Engineer: The surface this binder covers combines exposed aromatic side chains with charged patches. It belongs to a gammaproteobacterial nucleotidyl transferase of the AbiEii/AbiGii toxin family.

The target sequence: MIFLKIIRGFLRPQPLQINYDFLPDGYSDMLILTESLDEVMADKIISLPATTRYVRHRDIWDLAWLQQQGATLNMDLVKNKVSDYKLERFNKMLENFLERLPGIVSSEAFIAEMKRFLPTDVFDRTLAQDKFQVYLQTTLAKLFKTVSNELLGNVTNNEFRM

The starting 88-residue minibinder: MYSLVMAIFIISDNAMERRGFRRGEPGLYFEFEERADELFYDAVKRLQRGDLSDEEAERVARDFLRKIARLFEYYDDRIERAERARRQ

The predicted pose of the binder on its target:
Amino acid sequence: MIFLKIIRGFLRPQPLQINYDFLPDGYSDMLILTESLDEVMADKIISLPATTRYVRHRDIWDLAWLQQQGATLNMDLVKNKVSDYKLERFNKMLENFLERLPGIVSSEAFIAEMKRFLPTDVFDRTLAQDKFQVYLQTTLAKLFKTVSNELLGNVTNNEFRM
Amino acid sequence: MYSLVMAIFIISDNAMERRGFRRGEPGLYFEFEERADELFYDAVKRLQRGDLSDEEAERVARDFLRKIARLFEYYDDRIERAERARRQ
């Protein structure tokens, strides 16, 4: 048997409909064992700031896409990965990534890579529009700022006990 | 179907990246990624044909799933063999 095992344990109902669509002839043992969308999000949250030798332009697109599919930030997963990978300077990596993010999203290199990767109609309704580039920068910046605050234990709570 | 094809691609690519880097074979991940990109692009181009029935679109997604899974299995095996060779 050389076939796929369908993914199990996904947290998103719509993507997990794969089982019903891909088992027309009773090949239930043909499943892909992979990560949940929340775990994929956590992996990319680590890899984007921690990868210094090159820019993984598609990870930027993927994170925004994952949020639209309902993936959520799981700080337990992120904290475990920072610990497991021994990323002692990860907060600095986050700070540096946040500073670079607007330049990356607006760069010719990012646009050219995504234009090759995306279908023309998807590109035209997203990255070809200035408002989408602002959306992408804002969405990722908000996500990574939340990660940074949670890792430092900075709880920004405007409520006061009186 | 496009969202499903995108989900399969993103999940598979991320899972292979983890395997390649954690087992000391990032080069095998990069080989996988290049080939996976080609499969993804082909599937999306087929889905962009504006005259596809729901059944035809599902067939494209199923074909992509089968191809990406075989590619994943192939590189997963190569990573395992390379790791075993280093331990001997």

How do they meet?

Analyst: The structures and every change in binding are computed predictions, unconfirmed by measurement. Binder helix 1 lies across target W65 and F117 and makes polar contacts with target E35 and D43. Helix 2 reaches target R56, R58, F117 and P119, and helix 3 meets target F22.

Engineer: Each step edits the incumbent, the best binder so far. In helix 1, A15 grazes target E35. Is A15Y likely to strengthen binding?

Analyst: No, it is predicted to be neutral, so the starting design stays. The binder shifts, but tyrosine also only grazes target E35, apparently adding bulk without useful contact.

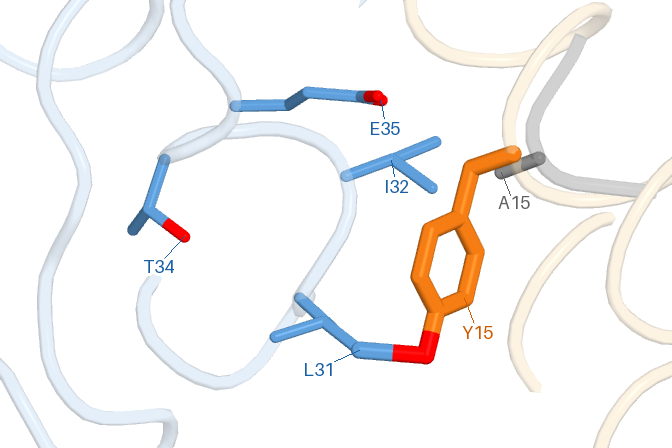
A15Y near target T34 and E35, with the old side chain gray, the new one orange and target residues blue. These views use one predicted model apiece and draw its polar contacts as dashes; a bond that most other predictions lack is treated as absent in the text.

Engineer: Binder I11 rests on target F10, and F30, in helix 2, on target Y54. Is I11V with F30Y an improvement?

Analyst: No, it is predicted to be on par, and is not kept. Valine settles on target Y20, while the tyrosine only brushes target Y54. Both edits are conservative, which may explain the level result.

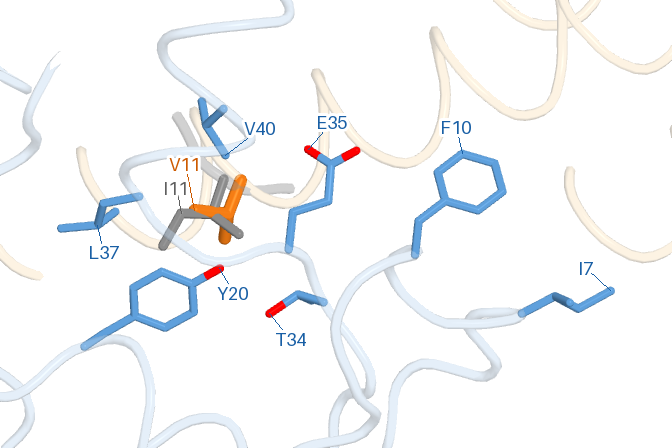
I11V near target F10, Y20 and L37.

Engineer: Binder Y2 opens helix 1 against target P119 and V122, while E58 in helix 3 has no steady partner. Is Y2W with E58R an improvement or a regression?

Analyst: A predicted improvement, and both edits carry forward. Tryptophan adds target L118, and the arginine skims target Y27. The pose shifts, bringing binder L65 onto target Y27 and binder A69 onto target I32. The larger ring plausibly covers its nonpolar patch better, though either edit could be responsible.

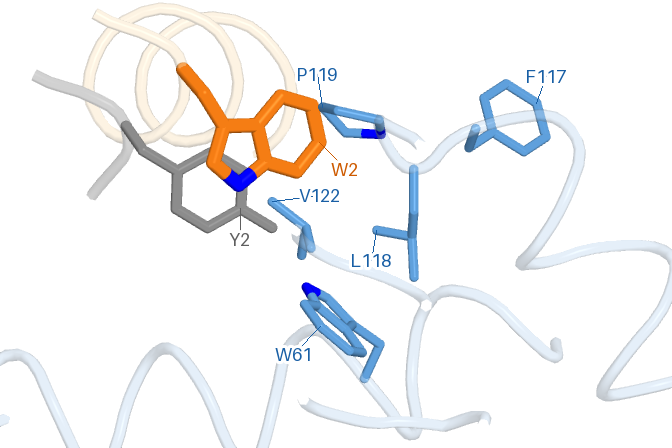
Y2W beside target L118, P119 and V122.

Engineer: Binder I11 now touches target Y20, T34 and L37, while R22, late in helix 1, has no steady contact. Does I11Y with R22N make the association less stable?

Analyst: Yes, the modelled association is less stable, so both are dropped. Tyrosine meets target L37 and V40, asparagine brushes target Y85, and binder A7 leaves target W65 as the pose moves. The ring may be too bulky for position 11.

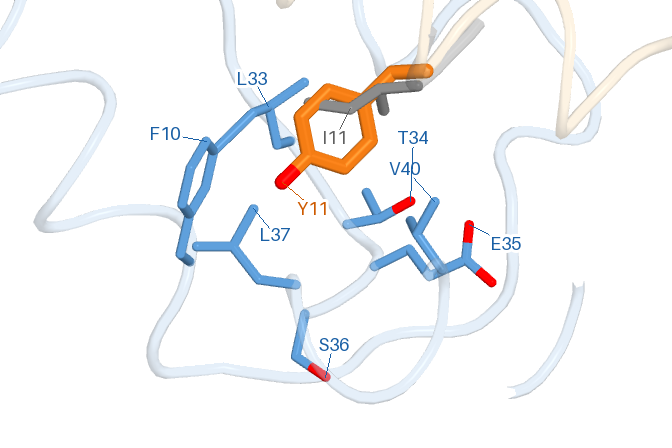
I11Y among target T34, L37 and V40.

Engineer: In helix 1, R19 grazes target L33, and in helix 2, V44 sits on target P119. Does the binder bind better with R19L and V44Y?

Analyst: No, it is predicted to bind far worse, and the incumbent stands. No reliable pose emerges, so contacts cannot explain the loss.

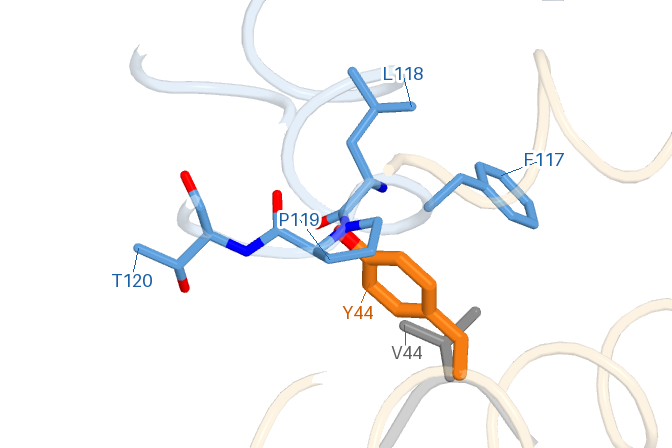
V44Y near target F117 and P119, with the variant laid onto the earlier design's pose.

Engineer: In helix 3, A61 lightly touches target Y27. Could A61H boost binding?

Analyst: No, it is predicted to reduce binding and is discarded. Histidine hydrogen-bonds to target Y27, but the binder shifts and its W2, L65 and F72 lose their packing on target L118, Y27 and I32, respectively. The new bond seems not to repay that cost.

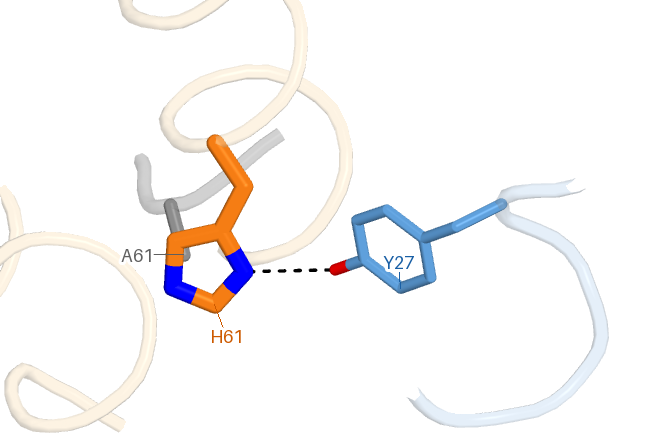
A61H beside target Y27.

Engineer: Binder W2 covers target L118, P119 and V122, while binder R19 and R58 skim target L33 and Y27. Are W2Y, R19Q and R58A together likely to strengthen binding?

Analyst: No, they are expected to weaken it, and none is kept. Tyrosine retains only target V122, while glutamine and alanine make glancing contacts in a shifted pose. That fits a preference for tryptophan at position 2 without isolating it.

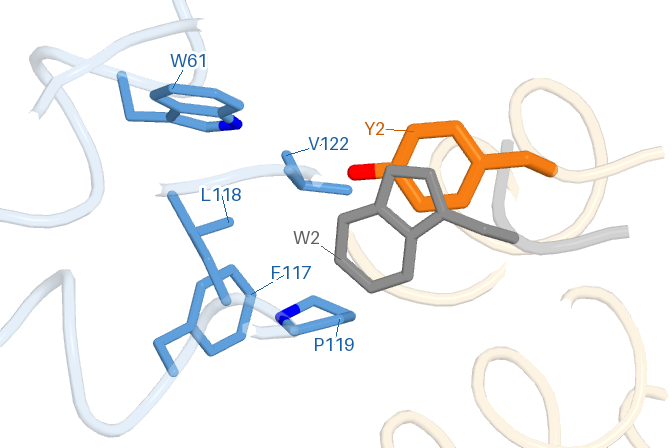
W2Y near target L118, P119 and V122.

Engineer: In helix 2, F40 lies against target F117. Is F40Y an improvement over the incumbent?

Analyst: Yes, a large predicted improvement, and it becomes the incumbent. Tyrosine keeps the ring contact and hydrogen-bonds to the backbone of target F117. Since the edit adds only a hydroxyl, that bond is the likely reason.

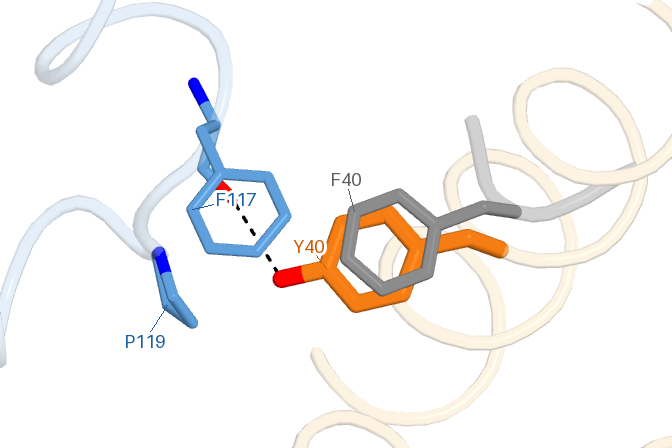
F40Y beside target F117 and P119.

Engineer: In helix 2, E33 grazes target R58 and Q48 rests on target P119. Binder A61 now has no steady partner. Are E33Q, Q48D and A61M an improvement or a regression?

Analyst: A predicted regression, so they are dropped. Methionine gains target Y27, but glutamine holds no contact and aspartate only brushes target T120. A short, charged side chain may suit the proline patch poorly, though the blame cannot be divided.

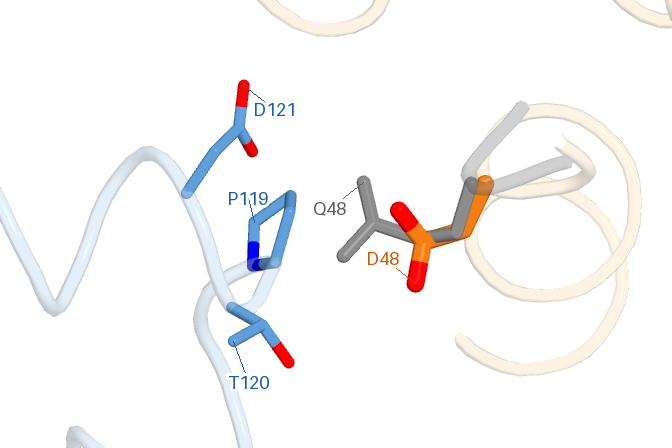
Q48D near target P119, T120 and D121.

Engineer: In helix 1, F9 leans on target R58 and F117, and N14 hydrogen-bonds to target E35 and D43. Does F9M with N14H make the association less stable?

Analyst: Yes, computed stability falls, and the incumbent stays. Histidine keeps those hydrogen bonds and adds target K44, whereas methionine scarcely reaches either old partner. Losing the aromatic ring looks the likelier cause.

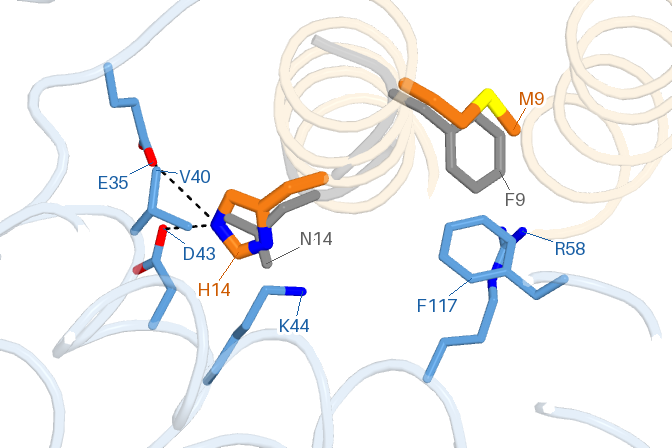
N14H and F9M with target E35, D43, R58 and F117.

Engineer: Binder F9 has those same partners, while binder R22 brushes target D84 and helix 3's R62 brushes target P24. Is binding better with F9D, R22K and R62S?

Analyst: No, the prediction is far worse, and all are discarded. Aspartate forms a salt bridge with target R58 but abandons target F117. Lysine meets target Y85, and serine grazes target Y27 as the pose shifts. A charge pair seems a poor substitute for ring packing here.

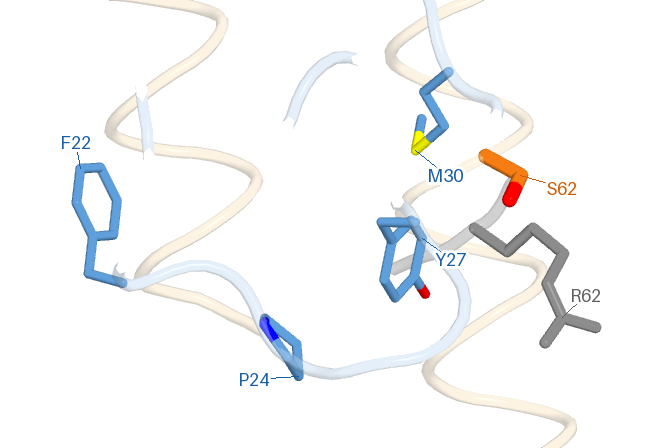
R62S near target F22, P24 and Y27.

Engineer: In helix 1, I10 sits against target D62 and W65. Could I10L boost binding?

Analyst: No, it is expected to reduce binding, so the incumbent holds. Leucine adds target V40 and K44, but the binder shifts, its I11 leaves target L37, and its R22 nears the like-charged target K81. The different branching may disturb the helix's seating.

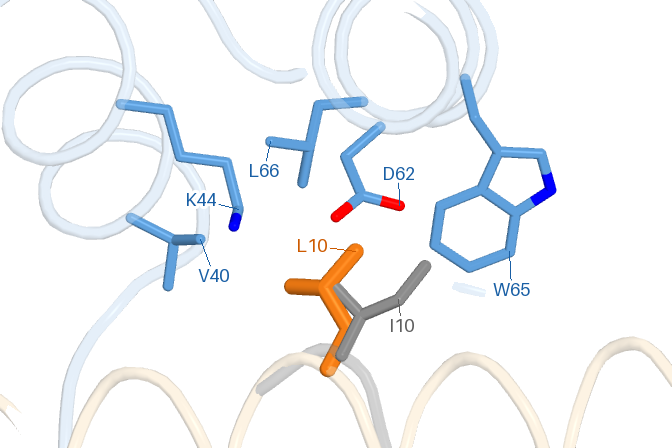
I10L among target V40, K44, D62 and W65.

Engineer: Binder E33 just reaches target R58, and I68, in helix 3, just reaches target I32. Is E33D with I68R likely to strengthen binding?

Analyst: No, the pair is predicted to weaken it greatly, and neither is kept. Aspartate bonds to target Y54 and R56, while arginine finds no steady partner. The binder moves and its M6 and F9 both leave target F117, which may outweigh the polar gains.

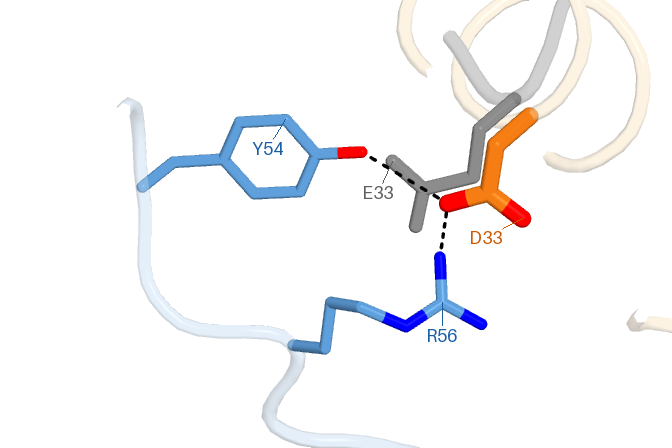
E33D near target Y54 and R56, with the old binder laid onto the new pose.

Engineer: Binder Y40 holds target F117 through packing and a backbone hydrogen bond. Is Y40V an improvement?

Analyst: No, it is a predicted step backward, so tyrosine stays. Valine still touches target F117, but its side chain cannot hydrogen-bond. Although binder W2 picks up a bond to that backbone, the result again suggests that the tyrosine hydroxyl matters.

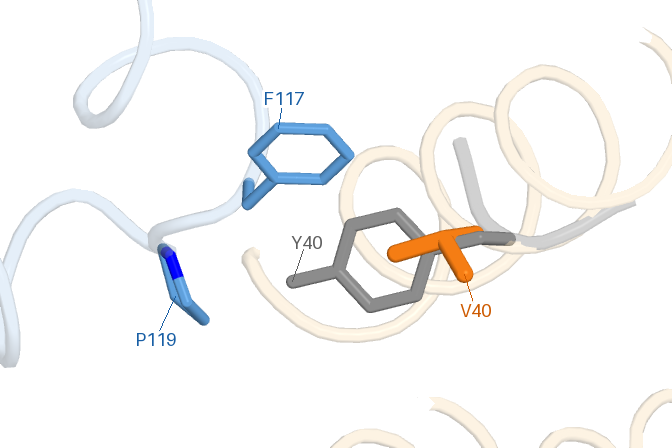
Y40V beside target F117 and P119.

Engineer: Binder W2 spans target L118, P119 and V122, while L4 in helix 1 and F72 in helix 3 lack steady contacts. Are W2L, L4F and F72R an improvement or a regression?

Analyst: A modelled regression, leaving the incumbent in place. In a shifted pose, phenylalanine gains target L23, P24 and Y27, and arginine bonds to the backbone of target L33. Leucine keeps only target P119, so lost coverage at position 2 may again contribute.

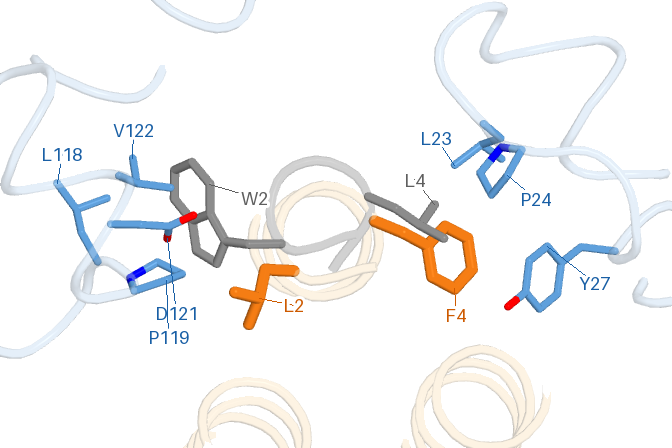
L4F and W2L with target L23, Y27, P119 and V122.

Engineer: In helix 1, M6 touches target W61, W65 and F117, and I10 touches target D62 and W65. In helix 3, L65 grazes target Y27. Do M6Y, I10L and L65M make the association less stable?

Analyst: No, it is predicted to become more stable, and all three carry forward. Tyrosine keeps the aromatic partners and hydrogen-bonds to target D62. Leucine adds target V40, K44 and L66, and methionine lies on target F22 and L23. Because I10L alone fares worse, the gain presumably comes from one or both other edits, or from the combination.

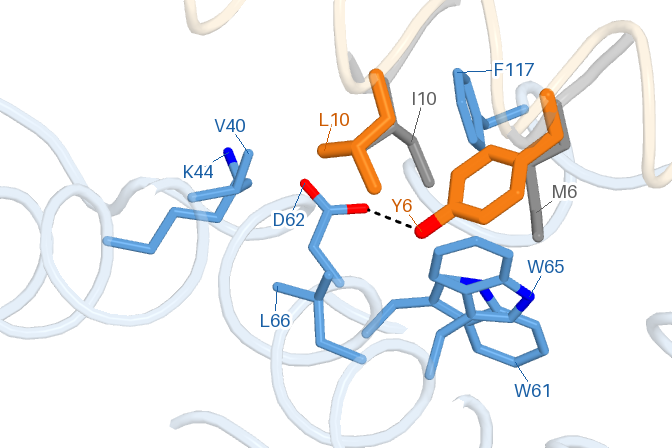
I10L and M6Y among target W61, D62, W65 and F117.

Engineer: Binder I11 now rests on target T34, and E83 in helix 3 has no steady contact. Does the binder bind better with I11V and E83R?

Analyst: No, predicted binding is about the same, and neither is adopted. Valine only skims target T34 and L37, and arginine finds no partner. Position 11 seems to tolerate the smaller side chain.

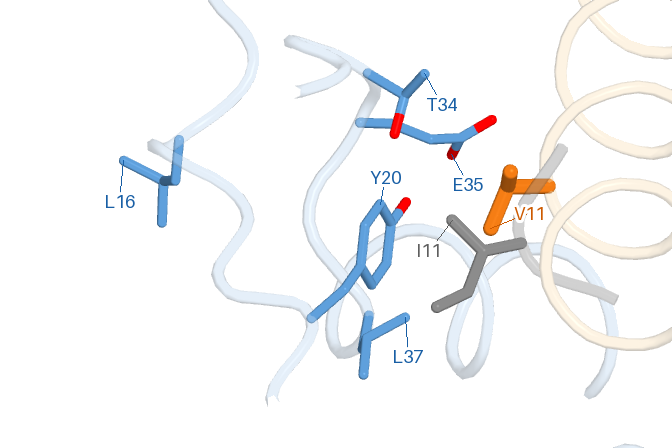
I11V near target T34 and L37.

Engineer: Which design is best overall?

Analyst: The one carrying Y2W, M6Y, I10L, F40Y, E58R and L65M. It is predicted to bind far better than the start, with a confidently modelled interface.

Its sequence: MWSLVYAIFLISDNAMERRGFRRGEPGLYFEFEERADELYYDAVKRLQRGDLSDEEARRVARDFMRKIARLFEYYDDRIERAERARRQ

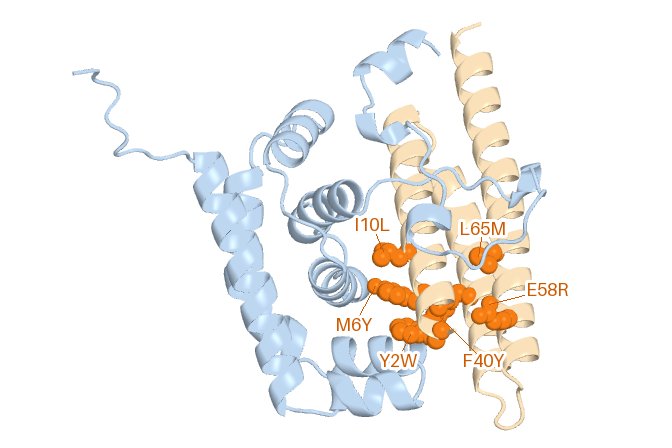
The final complex, with the target pale blue, the binder pale orange and side chains that differ from the start as orange spheres.

Engineer: What does this target want from a binder?

Analyst: The predictions favor aromatic side chains around target W61, W65 and F117 through V122. The clearest case is tyrosine at binder position 40, combining packing with a backbone hydrogen bond. Grouped edits also support tryptophan at 2, phenylalanine at 9 and tyrosine at 6, the last alongside leucine at 10 and methionine at 65. Binder N14 and R18 engage target D43, and binder D37 pairs with target R58, though no step isolates their worth.

The predictions argue against shrinking the rings at binder positions 2, 9 and 40, against histidine at 61 and, less certainly, against tyrosine at 11 or 44. They favor new polar bonds where the existing aromatic packing survives.